# Fitting an antibody Fv to the strands and polar loop of ribosomal protein uL24

This site on bacterial large ribosomal subunit protein uL24 mixes very different kinds of chemistry. Its strands interleave acidic and basic side chains with aliphatic ones, and an adjoining loop is rich in amides. A binder has to cover the nonpolar patches while replacing the water it strips from the polar groups around them.

Target sequence: MKKTHVKTDDEVVVLAGADKGKRGKVIQVLRNEDRVIVEGIRVQKKHEKKSQLNPQGAIVEREGPIHISNVMLAEKYDAKHGGAEAPAEEAPAEEAVAENAEG

Starting antibody Fv: VH: QVQLVQSGAEVKKPGASVKVSCKASGDSFTYTNMHWVRQAPGQGLEWIGYIIPYDGETFYNQKFKNRVTMTRDTSTSTAYMELSRLRSEDTAVYYCARAEKSYDDDDDLDVIWGQGTTLTVSS VL: DIQMTQSPSSLSASVGDRVTITCKASQSLYDEDQNYLNWYQQKPGKAPKLLIYAASNLTSGVPSRFSGSGSGTDFTLTISPVQAEDFATYYCQQGNKLPLTFGAGTKLELK

A model of the two together, with the target as the first chain:
Amino acid sequence: MKKTHVKTDDEVVVLAGADKGKRGKVIQVLRNEDRVIVEGIRVQKKHEKKSQLNPQGAIVEREGPIHISNVMLAEKYDAKHGGAEAPAEEAPAEEAVAENAEG
Amino acid sequence: QVQLVQSGAEVKKPGASVKVSCKASGDSFTYTNMHWVRQAPGQGLEWIGYIIPYDGETFYNQKFKNRVTMTRDTSTSTAYMELSRLRSEDTAVYYCARAEKSYDDDDDLDVIWGQGTTLTVSS
Amino acid sequence: DIQMTQSPSSLSASVGDRVTITCKASQSLYDEDQNYLNWYQQKPGKAPKLLIYAASNLTSGVPSRFSGSGSGTDFTLTISPVQAEDFATYYCQQGNKLPLTFGAGTKLELK
């Protein structure tokens, strides 16, 4: 199985394209195509053929695939962009001298 | 994962109208048509019609064509069915229903039903 | 409209029995590569549940004791062996042409 940085049901942020900055839940990962389906992202008109409940077919809207490199886990994105308060806390950090742990 | 949640029970007099709602959650409202089906007490299932959520196009069972209106609000993922000029024989449970399919698997079908909305029409 | 004639209207069975329910359509339900015939189970006070689509395909999660067969106008639902949870009403439904139509139902009761 090809590993990916996101999985079904993860909340992600779109990093590029017309939907840049939008958030959504991963509906499906298309691992063999390096693509992902994200709720509300790249919504496209689709003409569906006759089916068991829809004898005349239908025009529907469904999310189209986007490249998986164009999404980031929302919590990771927020960690990178949500740290604006760090300067206000720097004084106490210098008082708490702890031994460096080499990890 | 998809759920359809319908509005609560209704009691109406003959000649009135009723509007039943059906809210979809869990995936995109516009993935497939929303059907309405009713069942009178002790009776079988009767198809009323469907709406295509994408553009609002409707197809009604001819039995109901002049009394039923189906609409939807895509911003709230909610379908509506309104039945007018109610009669006692309209007493029934009204269901919304839709297909559930994954993006790339057209060969697996399930049908998701709302919990039903009981309509009683009596004088 | 395509009329769906379902038989019997009711039947009694014991746990372990084999039961057969039939459904006949007034017009063929076969179109291109499949039959547009579905089977539903309904218990009192509950919405219907899809068991079988396209005449013979089990919906995910439905036990293999349910099976569907037939083509064109004549279709059969078989339950073997019947279990306690199978006492319910069963409906066939055609999806070939609008309006969608159901059979009148078959009530399966404990003997």

All structures and binding outcomes here are computed, with no affinity measurements behind them. Residues are numbered sequentially along each chain. Each design is compared with the reference, meaning the best design so far, which at first is the starting Fv.

## Light-chain N35L and G95F

Pairing light-chain N35L with G95F gives a predicted loss. In the reference, light-chain Asn35 hydrogen-bonds through its backbone to target Gln52, and Gly95 just grazes the target loop. The variant has no reliably modelled pose, so its contacts are unknown. Crowding by the phenyl ring is plausible, but the edits cannot be separated, and neither is kept.

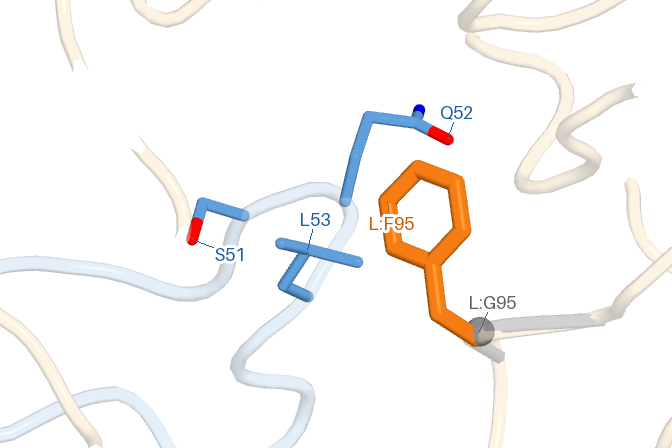
Light-chain G95F, overlaid on the reference pose, with the old side chain gray, the new one orange, and target Ser51, Gln52 and Leu53 blue. Here and below, any dashes link polar atoms that lie close in one sampled model; the description keeps to bonds found in a majority of the models.

## Heavy-chain Y31S

Predicted affinity increases with heavy-chain Y31S, and this design becomes the reference. In CDR-H1, Tyr31 lies against target Arg62 and Glu63 and hydrogen-bonds to the latter. Ser31 still touches Arg62 and makes a backbone-to-backbone hydrogen bond with target Glu61.

CDR-H3 adjusts too. Heavy-chain Lys101 gains a backbone hydrogen bond to target Arg62, Ser102 bonds to target Gln28, and Tyr103 trades target Leu30 for Ile27. The smaller side chain probably lets both binder loops settle against the strands.

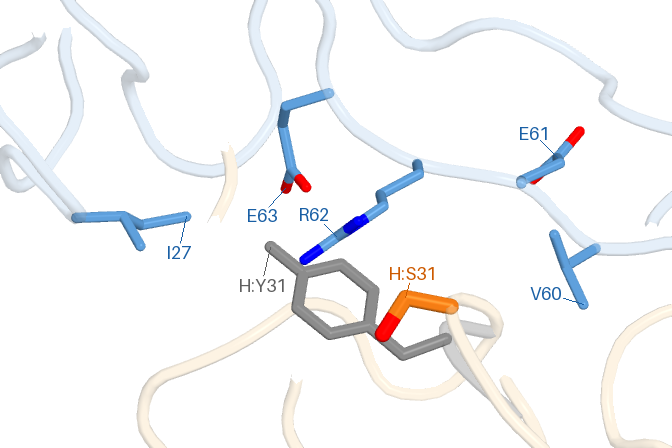
Heavy-chain Y31S beside target Glu61, Arg62 and Glu63.

## Heavy-chain D104Y

With heavy-chain D104Y, computed binding goes down. Asp104 in CDR-H3 hydrogen-bonds to target Gln28 and rests against Leu30. Tyrosine keeps Leu30 and reaches target Pro65, but gives up the hydrogen bond. The backbone bonds from heavy-chain Ser31 and Lys101 also disappear, suggesting that the ring fits only at the expense of close strand contact. Asp104 stays.

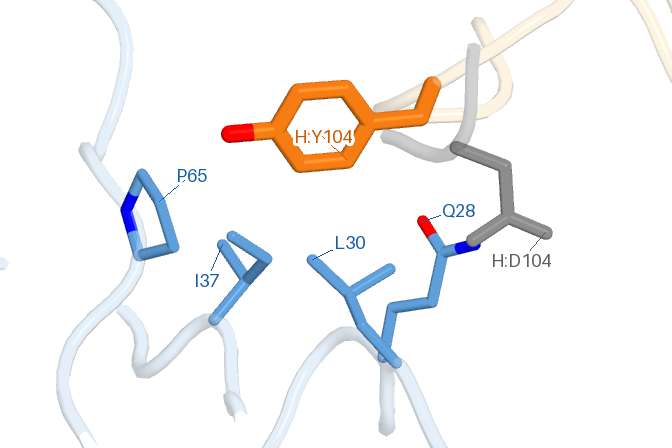
Heavy-chain D104Y with target Gln28, Leu30, Ile37 and Pro65.

## Heavy-chain D27Y

Heavy-chain D27Y leaves predicted affinity about the same. Asp27 in CDR-H1 sits near the like charge of target Glu63, whereas the neutral tyrosine only brushes target Glu39. Relieving that repulsion is apparently not enough in itself, and the edit is not kept.

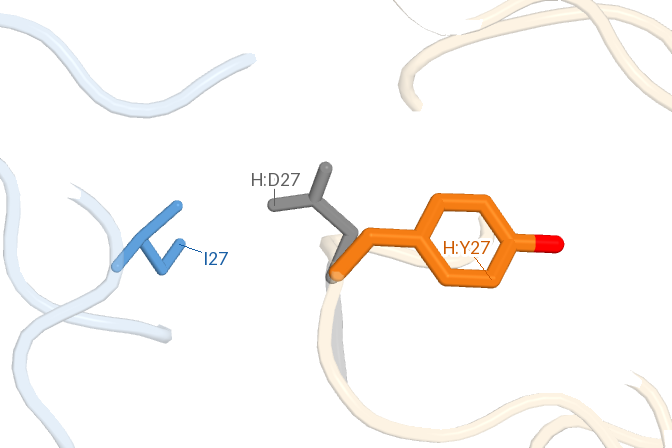
Heavy-chain D27Y near target Ile27.

## Heavy-chain D27N and I52N

Together, heavy-chain D27N and I52N bring a predicted gain, and both join Y31S in the reference. Asn27 sheds the charge near target Glu63 and settles against Ile27. In CDR-H2, the contact between Ile52 and target Ala58 gives way to a hydrogen bond from Asn52 to the backbone of target Ile59. Light-chain Ala54 also gains a backbone bond to target Gln52. Neutral amides seem well matched to both surroundings, but neither edit can be credited alone.

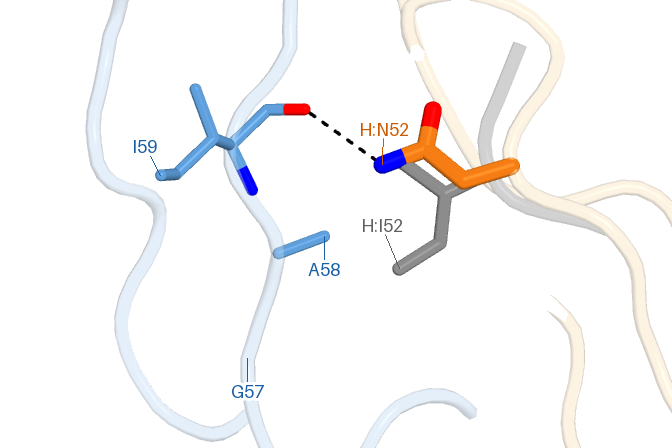
Heavy-chain I52N alongside target Gly57, Ala58 and Ile59.

## Light-chain K97S

Computed binding is essentially unchanged by light-chain K97S. Lysine and serine at this CDR-L3 position both only skim target Pro55, so the side chain appears to matter little. Light-chain Asp31 adds packing against target Lys50 without evident benefit, and the reference stands.

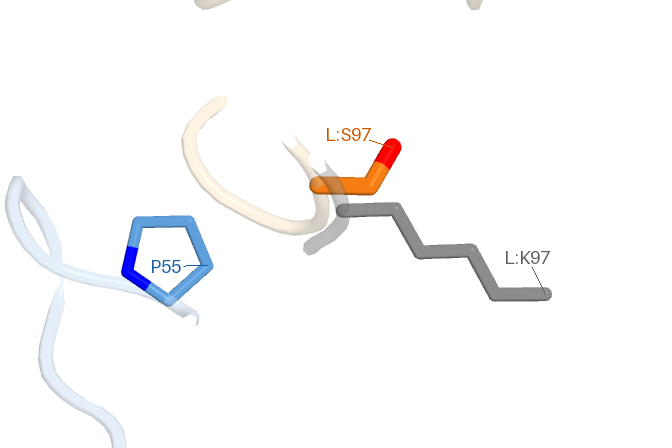
Light-chain K97S next to target Pro55.

## Heavy-chain N33L

Heavy-chain N33L yields a predicted gain and is carried forward. Asn33 in CDR-H1 both touches and hydrogen-bonds to target Asn54, while leucine keeps only the packing. New hydrogen bonds link heavy-chain Lys101 to target Ser51, and the backbones of heavy-chain Gln1 and Ser102 to target Asp9 and Arg62, respectively.

Against that, heavy-chain His35 loses its bond to target Asn54, light-chain Ala54 its bond to Gln52, and light-chain Leu100 its contact with Pro55. One reading is that leucine fills this space at a lower desolvation cost than an amide, although the wider rearrangement may also contribute.

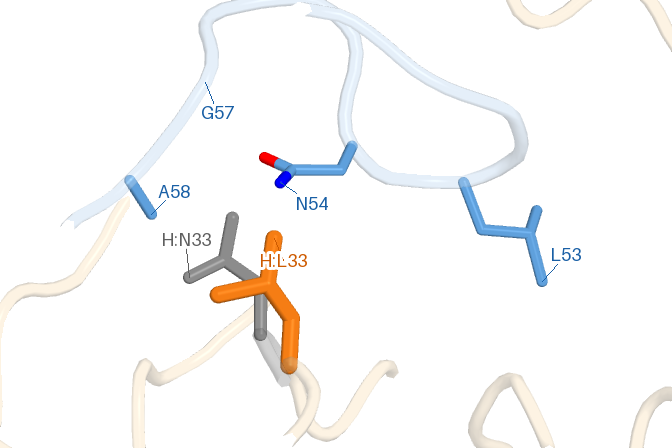
Heavy-chain N33L among target Leu53, Asn54, Gly57 and Ala58.

## Heavy-chain N52I and light-chain Y36F

The design combining heavy-chain N52I with light-chain Y36F shows no clear change in predicted affinity and is not adopted. Heavy-chain Ile52 exchanges the bond to the target Ile59 backbone for contact with Ala58. Light-chain Phe36 covers target Lys50, Ser51 and Gln52 as tyrosine does, so the hydroxyl looks dispensable. Unless the edits offset each other, the Asn52 hydrogen bond is also replaceable.

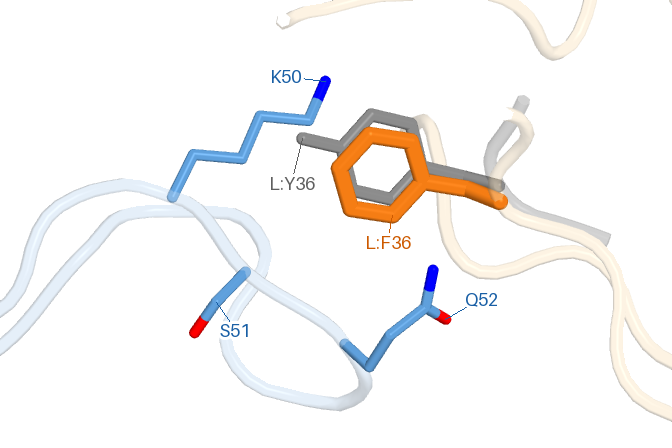
Light-chain Y36F with target Lys50, Ser51 and Gln52.

## Heavy-chain Y103K

Predicted affinity decreases with heavy-chain Y103K. In the reference, Tyr103 spreads across target Ile27, Gln28, Ile37, Arg62 and Glu63, hydrogen-bonding to Glu63 and, through its backbone, to Gln28. In a shifted pose, lysine instead meets target Thr8 and forms a salt bridge with Asp9. That ion pair seems a poor substitute for a broad ring seated on the strands, so tyrosine is retained.

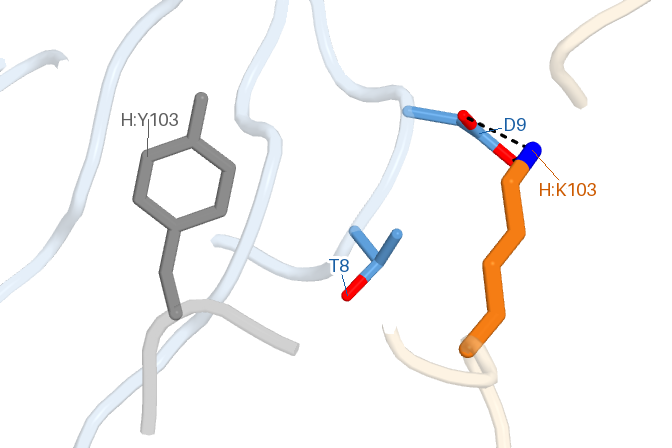
Heavy-chain Y103K near target Thr8 and Asp9, with the reference binder overlaid on the new pose.

## Heavy-chain Y103N and V111Y

A large predicted loss follows from heavy-chain Y103N with V111Y. Of the tyrosine's contacts, Asn103 preserves only the backbone bond to target Gln28. Further along CDR-H3, Val111 sits against target Leu53, but Tyr111 leaves it and scarcely reaches Gln52. Giving up nonpolar contact on both the strands and the loop may explain the size of the drop. Each edit's share is unknown, and both are discarded.

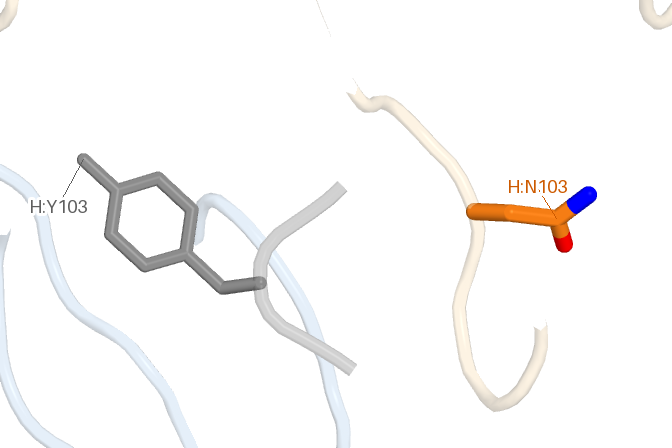
Heavy-chain Y103N, with the reference binder overlaid on the new pose and no target residue near enough to draw.

## Heavy-chain Y54F and Y103R

Computed binding goes down when heavy-chain Y54F accompanies Y103R, and the reference is kept. In CDR-H2, Phe54 preserves the packing against target Lys45, Ile59, Val60 and Glu61 but lacks the hydroxyl that bonds to Lys45. Arg103 makes only glancing contact with target Gln28, and heavy-chain Lys101 loses its salt bridge to target Glu48 and its backbone bond to Arg62. This fits a preference for tyrosine at 103, though Y54F may share the cost.

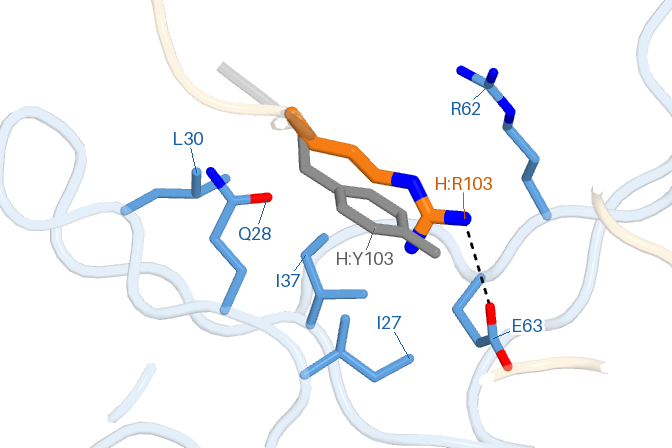
Heavy-chain Y103R with target Ile27, Gln28, Ile37, Arg62 and Glu63.

## Heavy-chain S28T and S102R

Heavy-chain S28T plus S102R produces a predicted loss. Thr28 maintains the serine's hydrogen bond to target Glu63. Arg102 leans on target Gln28 but forfeits the bonds that Ser102 makes to Gln28 and Arg62, while heavy-chain Tyr103 stops packing against Gln28. The contacts point toward the bulky arginine, without isolating it, and neither edit goes forward.

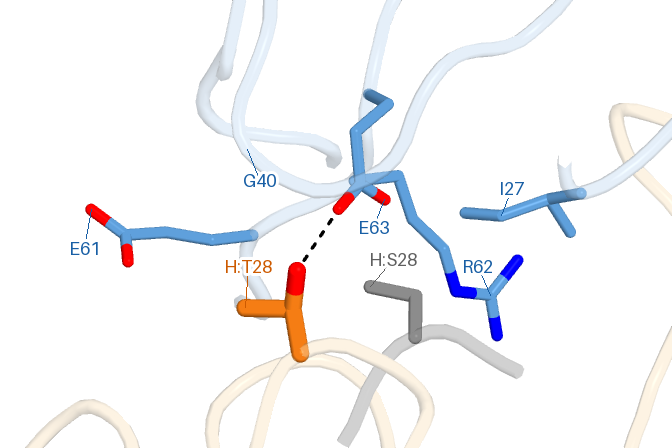
Heavy-chain S28T near target Ile27, Glu61, Arg62 and Glu63.

## Heavy-chain E57K

Predicted affinity holds roughly steady with heavy-chain E57K. Neither glutamate nor lysine makes a persistent target contact from this CDR-H2 position, which probably explains why a charge reversal is tolerated. The reference keeps Glu57.

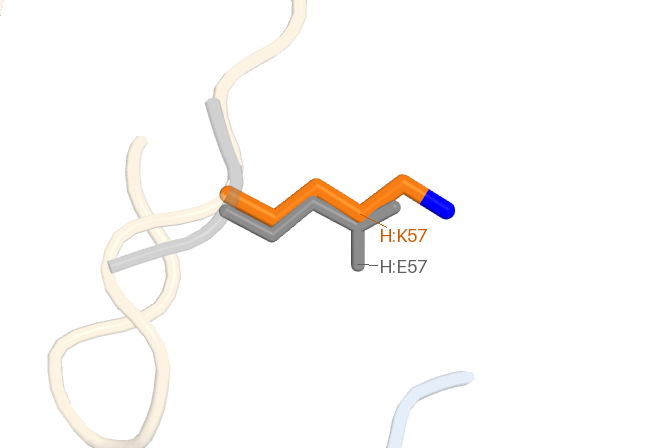
Heavy-chain E57K, with no target residue within drawing range.

## Heavy-chain S28D

For heavy-chain S28D, predicted affinity decreases. The Ser28 hydroxyl in CDR-H1 hydrogen-bonds to target Glu63, whereas aspartate finds no stable partner. A carboxylate cannot donate that bond and is likely repelled by the glutamate. Heavy-chain Ser31 also loses its backbone pairing with target Glu61, so the disturbance appears to spread along the binder loop. Ser28 stays.

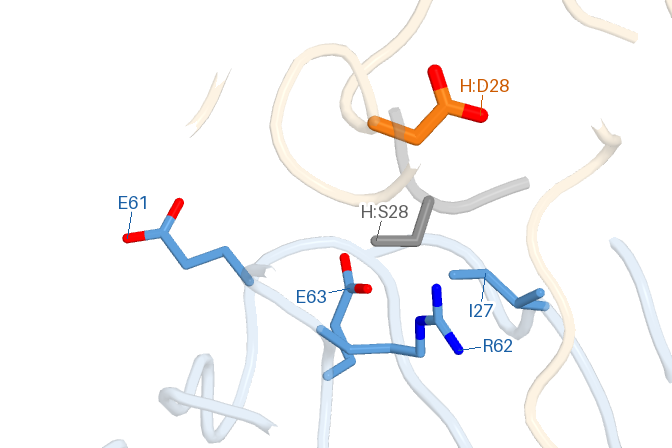
Heavy-chain S28D beside target Ile27, Glu61, Arg62 and Glu63.

## Heavy-chain L33Y

The heavy-chain L33Y design registers a predicted loss. Tyrosine keeps leucine's contact with target Asn54 and adds Ala58, and heavy-chain Tyr50 also engages Asn54. However, heavy-chain Phe59, Ala99 and Lys101 lose their respective contacts with target Gln56, Leu53 and Ser51. The larger ring may nudge the target loop away from its other partners, and leucine is retained.

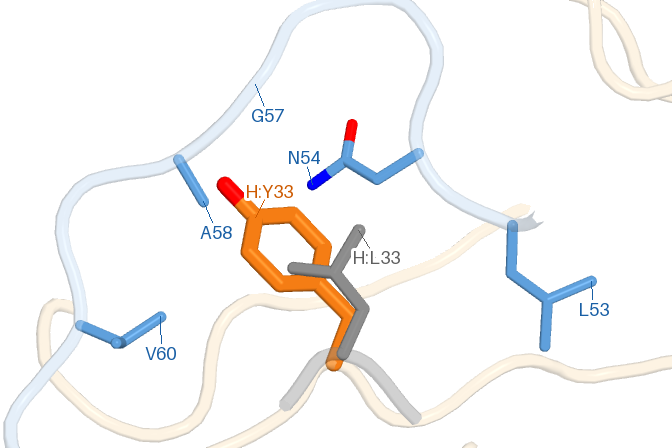
Heavy-chain L33Y among target Leu53, Asn54, Ala58 and Val60.

## Light-chain L98I

Light-chain L98I is about neutral for computed binding and is not kept. Both isomers lie against target Pro55 and Gln56 from CDR-L3, suggesting that branching matters little here. Heavy-chain Tyr50 and light-chain Leu100 pick up contacts along the same stretch, while heavy-chain Lys101 loses its bond to target Ser51.

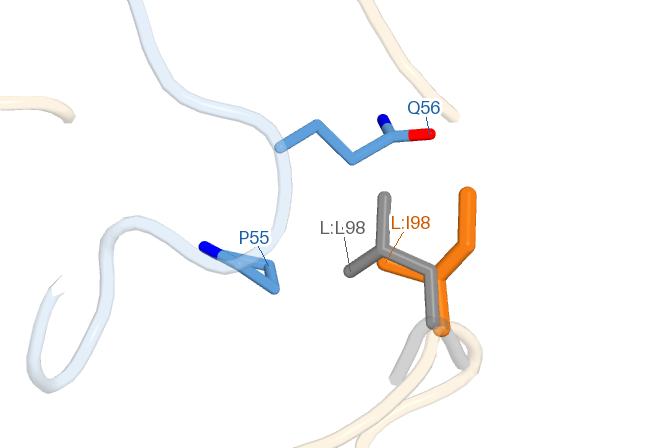
Light-chain L98I with target Pro55 and Gln56.

## Heavy-chain F59S

Little changes in predicted affinity with heavy-chain F59S. The Phe59 ring in CDR-H2 rests on target Gln56, which serine hardly reaches. Packing against this flexible polar side chain appears to contribute little, and the reference stays as it is.

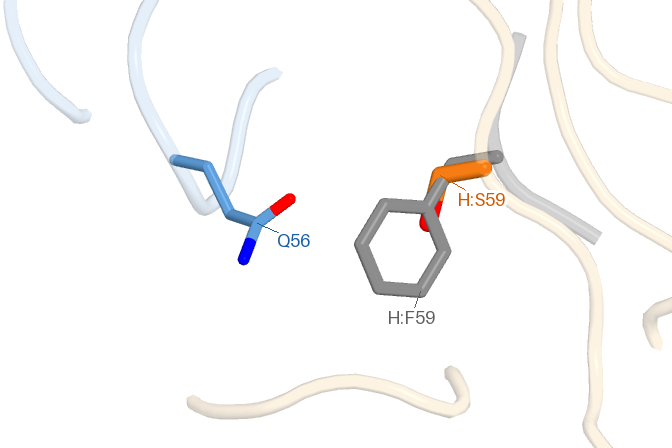
Heavy-chain F59S next to target Gln56.

## Light-chain G95L

Computed binding goes down sharply with light-chain G95L, so glycine stays. Either residue at this CDR-L3 position makes only marginal contact with target Pro55, and the changes appear in the other chain. Heavy-chain Leu33 loses target Asn54, and His35 loses both its packing against target Leu53 and its bond to that residue's backbone. Leu53 instead meets heavy-chain Lys101 and Leu109. A bulky side chain here probably displaces the target loop, which also fits the predicted loss for the design containing G95F.

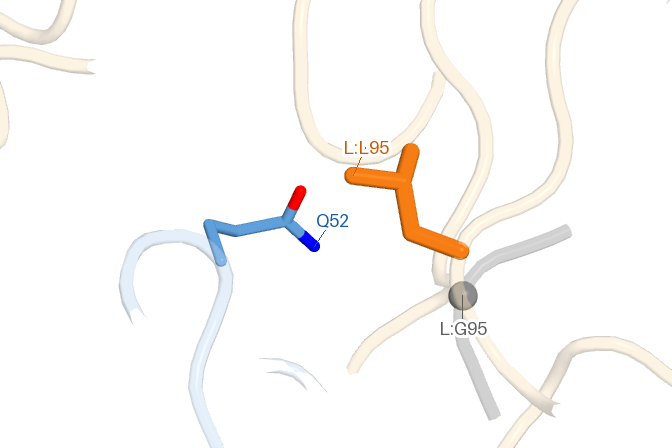
Light-chain G95L near target Gln52.

## Heavy-chain D27N, Y31S, N33L and I52N together

The best design overall carries heavy-chain D27N, Y31S, N33L and I52N, with the light chain unchanged. It shows a large predicted gain over the start, and its interface is modelled with moderate confidence.

Final sequence: VH: QVQLVQSGAEVKKPGASVKVSCKASGNSFTSTLMHWVRQAPGQGLEWIGYINPYDGETFYNQKFKNRVTMTRDTSTSTAYMELSRLRSEDTAVYYCARAEKSYDDDDDLDVIWGQGTTLTVSS VL: DIQMTQSPSSLSASVGDRVTITCKASQSLYDEDQNYLNWYQQKPGKAPKLLIYAASNLTSGVPSRFSGSGSGTDFTLTISPVQAEDFATYYCQQGNKLPLTFGAGTKLELK

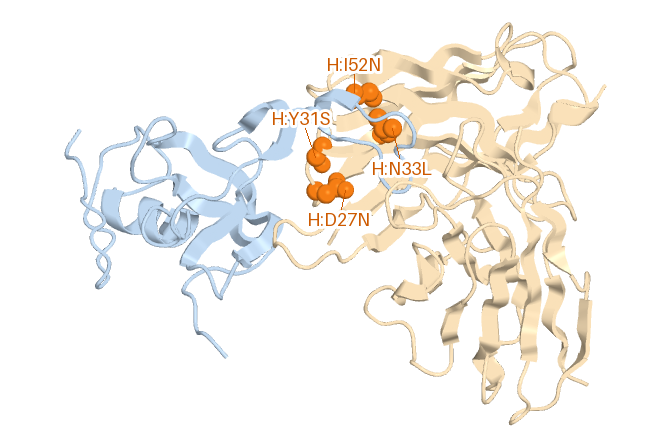
The whole final complex, with the target pale blue, the binder pale orange, and side chains that differ from the start as orange spheres.

## What this target wants from a binder

Along the target's strands, the predictions favor small polar side chains that allow close backbone contact, flanked by aromatic rings. Heavy-chain Thr30 and Ser31 pair with the backbone of target Glu61, Ser28 offers a hydroxyl to target Glu63, and Ser102 and Asp104 bond to target Gln28. Heavy-chain Tyr103 and Tyr54 supply the broad packing, and every design that replaces Tyr103 shows a predicted loss. Asparagines at heavy-chain 27 and 52 are favored as a pair, with their separate contributions unresolved.

Around the target's loop, the predictions favor moderate nonpolar bulk and enough room: leucine at heavy-chain 33 against target Asn54, heavy-chain His35 and Val111 against target Leu53, and glycine at light-chain 95. Light-chain Asp31, Gln34, Tyr36 and Asn96 line the stretch from target Lys50 to Gln52, though most are untested. Heavy-chain 57 and 59 and light-chain 97 and 98 tolerate the edits tried.

The predictions disfavor bulk at light-chain 95, tyrosine at heavy-chain 31, 33 or 104, an acid at heavy-chain 28, and trading the Tyr103 ring for a positive charge.